# A nanobody against the helical face of ComR

This site on the HTH-type transcriptional repressor ComR, from Bacillota, posed a problem of mixed chemistry. Its helices present the nonpolar side chains of leucine and isoleucine among many glutamates and a few basic residues. A binder has to cover the greasy surface while leaving the nearby charges either paired or wet.

Target sequence: MGRSKEFDTDKALIQAMELFWSNGYEKTSIQDLLDVMGIHRKSLYDTFGDKHELYMEAVKRYQQIVERNIKKQLIQGSSIKEIIKNLFYMIIDNERFRKHGCLFVNMAVELSACDDEAKTRSIEHYKNIETLFYELLLQGQETGEIGANKDATMLAQYFLNSWTGIRVLGKTLNDRKVFENIIEATLSILD

Starting nanobody (VHH): QLQLVESGGGLVQAGGSLRLSCTASGRTNEAGWFRQGPGKEREFVASINWDGSSTYYADSVKGRFTISRDNAKNTLYLQMNSLKSEDTAVYYCAKVIMLVNPADGSHTLFVLVWGKGTRVTVSS

In silico complex, binder last:
């Protein structure tokens, strides 16, 4: 019989996600998770499974949050270059995205060598971000905003690199001007 | 700007068939169909990649609807068979970006450009 839930499951998952995001998988104990989630140990296991299962649910929840934020940027730009600029500024304007980096990148660095599921999900995240830039660049070429002679595949890979680099640097650097310079230089390649 | 224009909507009896077309003013890489029924939110129907090698369908239309494309004509099609009253909606084609979730085989679509829509009414 399924257990009747005495707590907000989505709120608890978000709290676990934020702890994993800031501390990493290995350094986060079950007790740390119980403390931030505000639930009993049995409730955690009954609802989410073991630590690894909870972590993967947290990664899925993070993905949904990122996808929602990307959607917002795609509907607010009047040009492809503006949309790409807004995507980059989304990550430096949001304190959590900037300071904690990307949960997928963090997972890849910590776990990819020893966890096949983590490796697979990290690779697919990288492919998804590359695809996002590739499709935006192609659309810009179709409208004439971006030169037809530019290699959209190569540029998408470069934009993935710049995107990922900002997510890593943000965990350490606080100087907004550094990120603005990187974004400006990256976008200038489309000129 | 990329323009998407749907056609082929209309009134059809339950059990019947209808083919929607969407003509684009330029190349679309990934594309899809969405629909909005009375009093409902816009929902995904089907999507297709550039060369047609990957297609995806909502469970409610799987086996009855077929998405296809003719890149020479910049045209996207939706063949709708065995139509039900529940299929009554305004159908929109869209230029999308398609991201695949490996954990459950689902995908997320970001819509870059919406078409204007074409109305399909299925009568009993």

All structures and binding effects described here were computed, and none was measured. Numbering is sequential along each chain and follows no antibody scheme. Each variant was compared with its parent, the best design up to that point.

## The binder's long loop

In the starting model, the binder's long third loop laid I97, L99, F110 and L112 against the helices, while P102, D104 and T108 met charged target residues.

The first variant was D104L/T108D, and the verdict was a predicted loss. In the parent, D104 formed a salt bridge with target K60, and T108 hydrogen-bonded to target E67. The variant could not be placed reliably. Removing an ion pair and setting an acid beside a glutamate could each have hurt, but the changes were not tested apart.

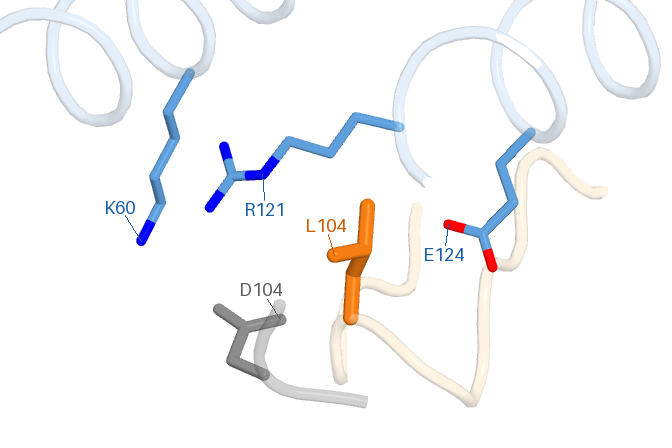
D104L laid onto the parent's pose near target K60, R121 and E124, with the old side chain gray, the new one orange and target residues blue. Here and below, any dashes link polar atoms that lie close in one sampled model; the discussion ignores those that don't recur across predictions.

The bottom line on F110I was poorer predicted binding. The phenyl ring had rested against target E67, I70, K71 and L74, and with isoleucine no dependable pose emerged. A shorter side chain, branched close to the backbone, may have fitted that patch less well.

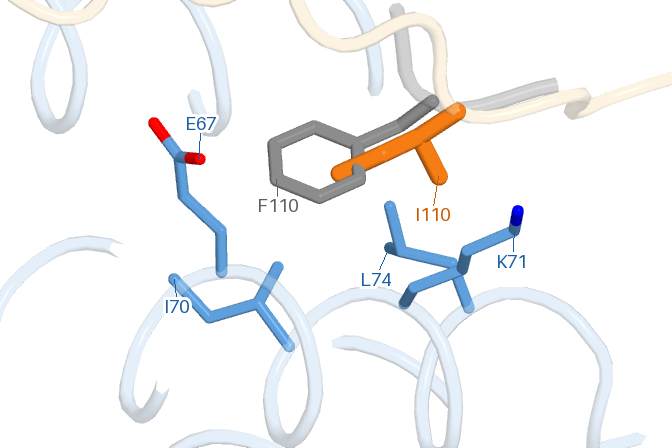
F110I beside target E67, I70, K71 and L74.

Introduced into the binder, I97Y/F110L compromised the computed affinity. I97 had lain against target L132 and E135, so both changes altered packing residues, and the variant's position was uncertain. Tyrosine may have been too bulky, although this pair could not establish that.

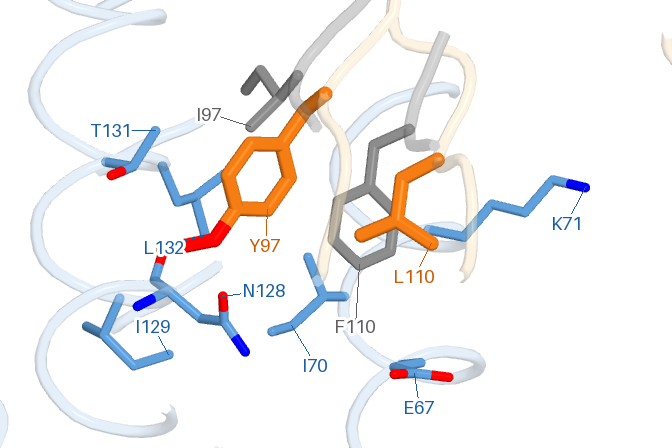
I97Y/F110L among target E67, I70, K71, N128, I129, T131 and L132.

## The rim around target E135

Here N29H lowered predicted binding. The binder's asparagine had hydrogen-bonded to target E135, and the histidine variant found no convincing placement. The larger ring perhaps could not reproduce the geometry of that bond.

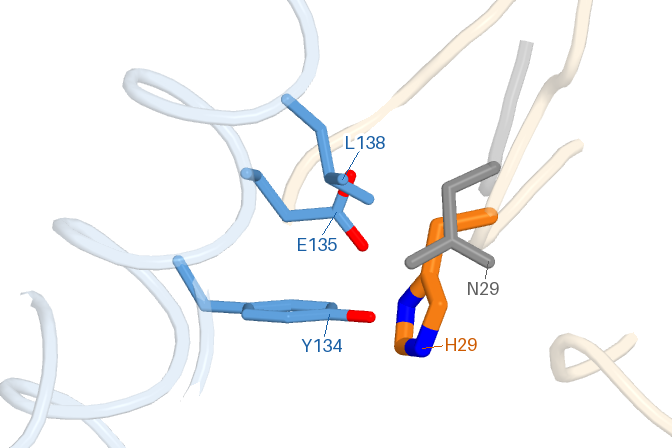
N29H near target Y134, E135 and L138.

Carrying N29D/K95S, the binder was expected to attach less firmly. K95 had only grazed target E135 and Q139, and the new contacts could not be assigned. The pair replaced the hydrogen-bond donor at 29 with an acid and removed a positive charge, both plausibly unfavorable beside target glutamates.

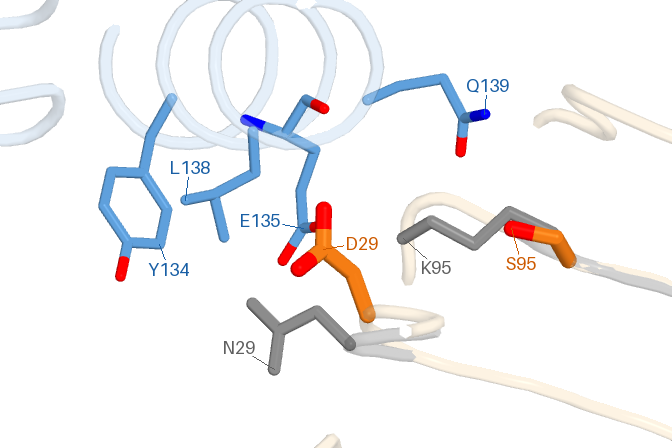
N29D/K95S laid onto the parent's pose near target Y134, E135, L138 and Q139.

Next came E30D, which raised the predicted affinity far above the parent's. Binder residue 30 sat close to the like charge of target E135 both before and after. The new contacts appeared elsewhere: binder K95 formed a salt bridge with target E142, and binder N101 hydrogen-bonded to target Q63 and N128. The shorter acid may have let the whole binder seat better. This variant became the parent.

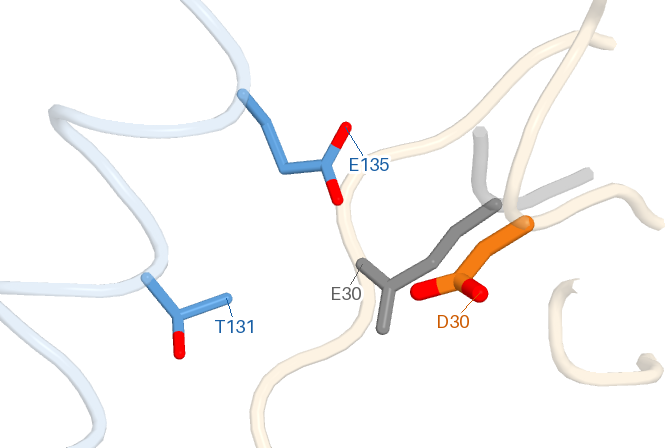
E30D near target T131 and E135.

## The nonpolar centre and its flanks

For P102S/F110L, the computed verdict was roughly neutral. Where proline had leaned on target E124, serine hydrogen-bonded to it through both backbone and side chain. L110 kept target K71 and L74 but gave up the ring's contacts with E67, I70 and L132. Binder A103 gained packing against target R121, while hydrogen bonds from N101 and A103 disappeared. Gains and losses may have cancelled, and the parent was retained.

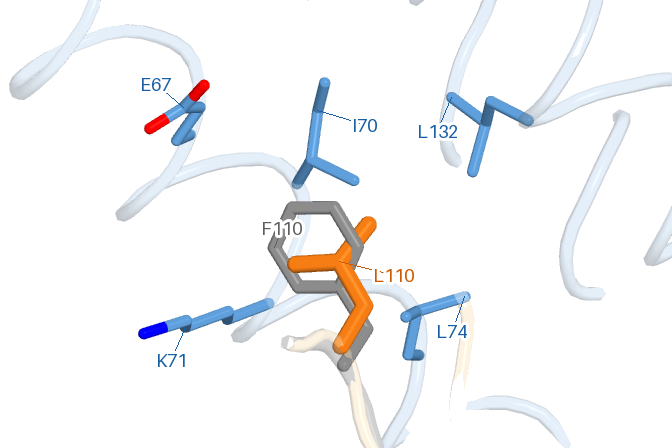
F110L beside target E67, I70, K71, L74 and L132.

The bottom line on R27K/I97L was much poorer predicted binding. In the parent, R27 made a salt bridge with target E142, and I97 fitted against target L132, E135 and L136. Although charge and hydrophobicity were conserved, no trustworthy pose remained, suggesting that shape mattered at one or both positions.

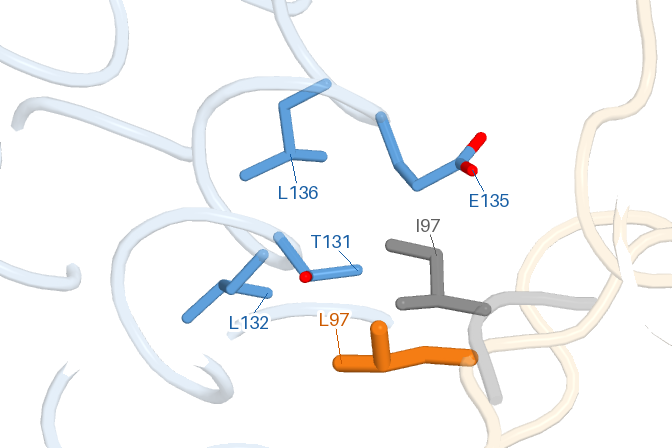
I97L near target T131, L132, E135 and L136.

Introduced together, R27S/F110H severely compromised the modelled affinity. Serine removed the charge that had paired with target E142, and histidine offered a smaller, more polar ring to the patch around target I70 and L74. The binding mode was unresolved, and either change could have been responsible.

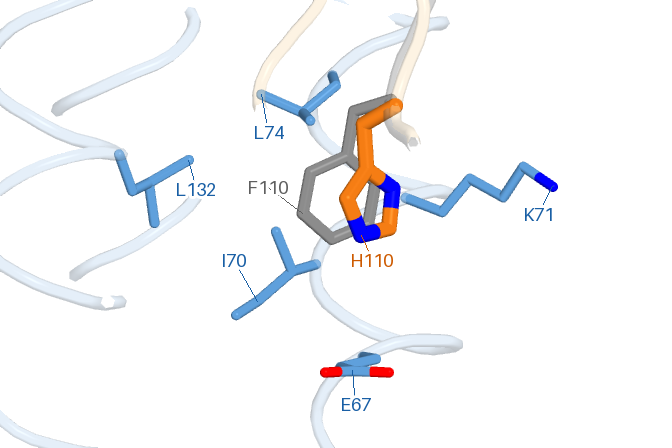
F110H beside target E67, I70, K71, L74 and L132.

## The loop's tip and stem

Here A103Y/D104E raised predicted binding. Y103 kept alanine's backbone hydrogen bond to target E124, spread over target E117, T120 and R121, and hydrogen-bonded to E117. D104 had only brushed target K60 in this parent, whereas E104 formed salt bridges with both K60 and R121. The greater reach of the pair apparently outweighed the loss of binder R27's bridge to target E142. Both changes were carried forward.

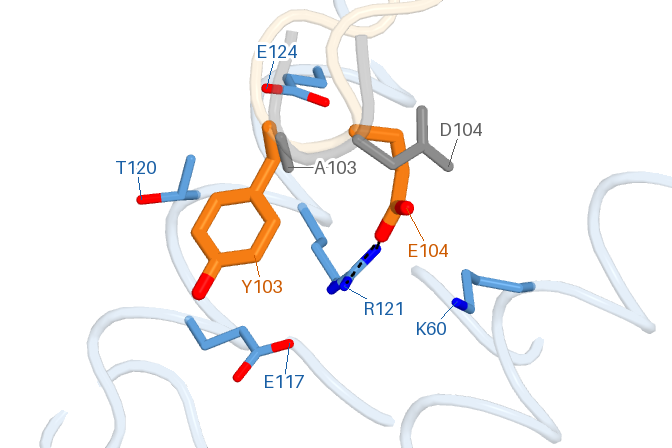
A103Y/D104E among target K60, E117, T120, R121 and E124.

Carrying L99F, the binder was predicted to attach more firmly. Leucine had touched target N128 and T131. Phenylalanine kept N128, left T131 and reached E67, I70 and L132, probably filling more of the space between the helices. Binder N29 also gained packing against target E135. This variant became the parent.

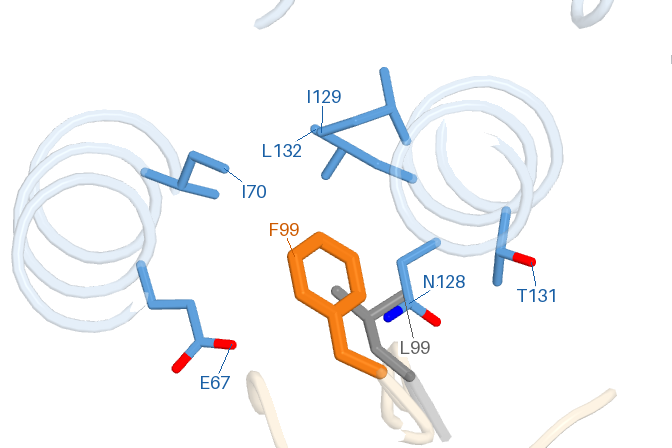
L99F among target E67, I70, N128, I129, T131 and L132.

With I97V/M98I, the computed affinity was lowered relative to the parent. V97 held target L132 and E135 but traded L136 for T131, while binder residue 98 stayed marginal to the interface. Binder F99 and L112 gained some packing, and E104 lost its packing against target R121. Valine's shorter reach was a plausible cause, though an effect of residue 98 on loop shape could not be excluded.

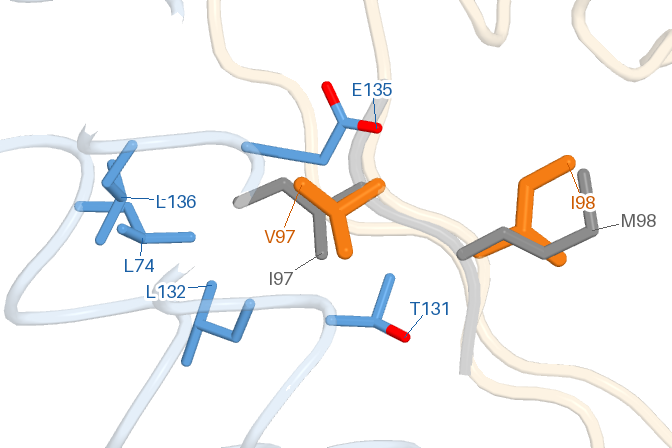
I97V/M98I near target L74, T131, L132, E135 and L136.

For P102S alone, the predicted verdict was about neutral. Serine again replaced packing against target E124 with hydrogen bonds. However, binder N101 lost its bond to target N128, and Y103 lost those to target E117 and E124. The exchange seemed even, and the parent stayed.

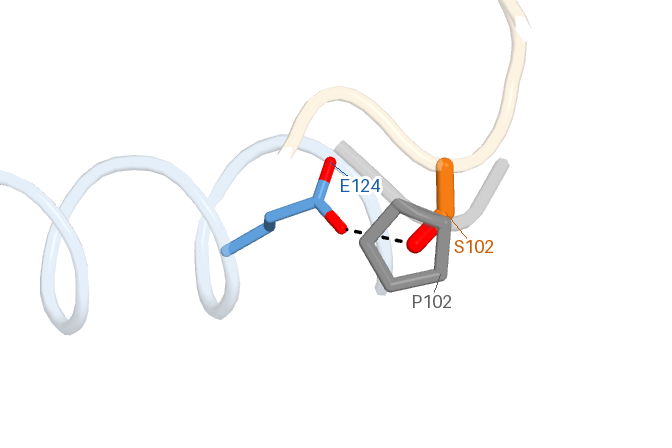
P102S beside target E124.

## Across the helical face

The bottom line on F110Y was far poorer computed binding. Tyrosine retained the contacts with target E67, I70, K71 and L74, reached L132 and hydrogen-bonded to N128. Meanwhile, binder N101 lost its own bond to N128, E104 lost packing against target R121, and D30 no longer lay close to target E135. The contacts alone did not explain so large a loss. Burying the hydroxyl may have been costly, or it may have shifted the binder.

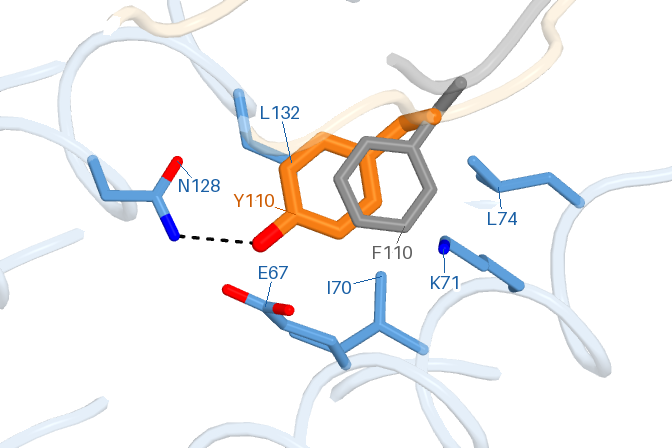
F110Y among target E67, I70, K71, L74, N128 and L132.

Introduced into the binder, T28V/P102S improved the predicted affinity. Binder residue 28 made no lasting target contact as either threonine or valine, and the bonds gained and lost matched those of P102S alone. Since that change had been neutral in the same parent, the gain pointed to T28V, at least alongside serine. The contacts did not show why. Both changes were kept.

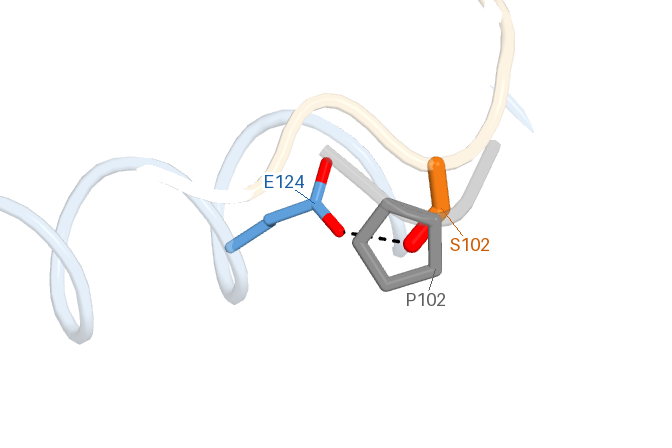
P102S next to target E124.

Here I97V/M98L lowered modelled binding. Valine again lost target L136, L98 only skimmed target N128, and binder K95 lost a hydrogen bond to target Q139. New packing of binder L112 against target E135 evidently did not compensate. The repeated loss cast suspicion on I97V, although it was never tested alone.

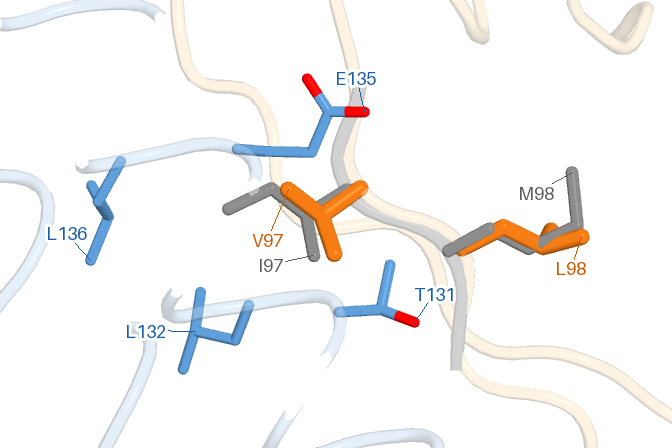
I97V/M98L near target T131, L132, E135 and L136.

Carrying F110D, the binder was expected to attach far less firmly. Aspartate still touched target K71 and L74 but lost E67 and I70. It probably left nonpolar surface uncovered while bringing a negative charge near target E67. Added rim contacts from binder R27, N29 and D30 did not make up the difference.

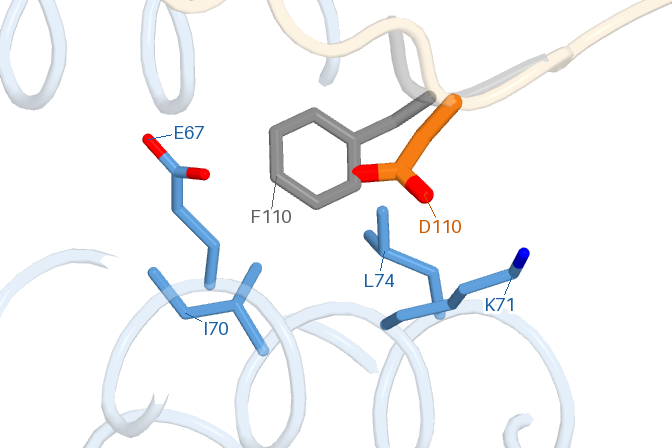
F110D beside target E67, I70, K71 and L74.

## The whole interface

The best design carried T28V/E30D/L99F/P102S/A103Y/D104E. It was predicted to bind far better than the starting nanobody, and its interface was modelled with confidence.

Final sequence: QLQLVESGGGLVQAGGSLRLSCTASGRVNDAGWFRQGPGKEREFVASINWDGSSTYYADSVKGRFTISRDNAKNTLYLQMNSLKSEDTAVYYCAKVIMFVNSYEGSHTLFVLVWGKGTRVTVSS

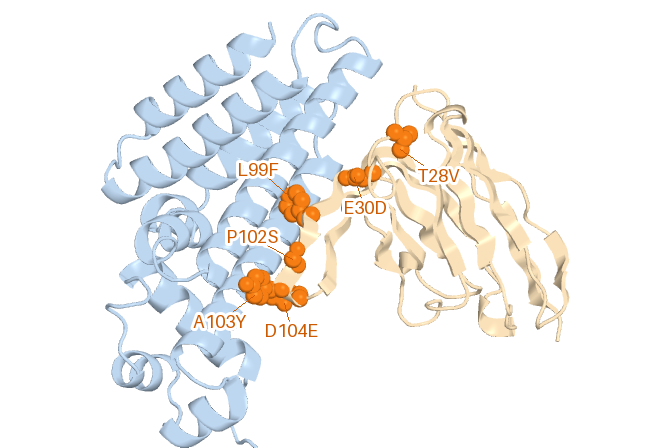
The final complex, with the target pale blue, the binder pale orange and the side chains that differ from the start as orange spheres.

At the centre of the interface, the predictions favored nonpolar side chains: phenylalanine at binder positions 99 and 110 to cover target I70, L74 and L132, and isoleucine at 97 to reach target L136. At 110, isoleucine, tyrosine and aspartate each hurt, and leucine was tolerated only alongside P102S. Every variant that replaced I97 fared worse, though each carried a second change.

At the loop tip, they favored Y103 and E104 as a pair, an aromatic ring to lie over target E117, T120 and R121 and a long acid to reach target K60 and R121. Binder position 102 accepted either proline or serine.

At the rim, they favored the shorter acid at binder position 30, asparagine at 29 to bond with target E135, and valine at 28 despite its lack of steady contact. Binder R27, K95 and T108 were replaced only in pairs of changes that lowered predicted binding, so keeping them was the cautious choice. Above all, the predictions argued against putting polar groups on the patch under F110, even where that added a hydrogen bond.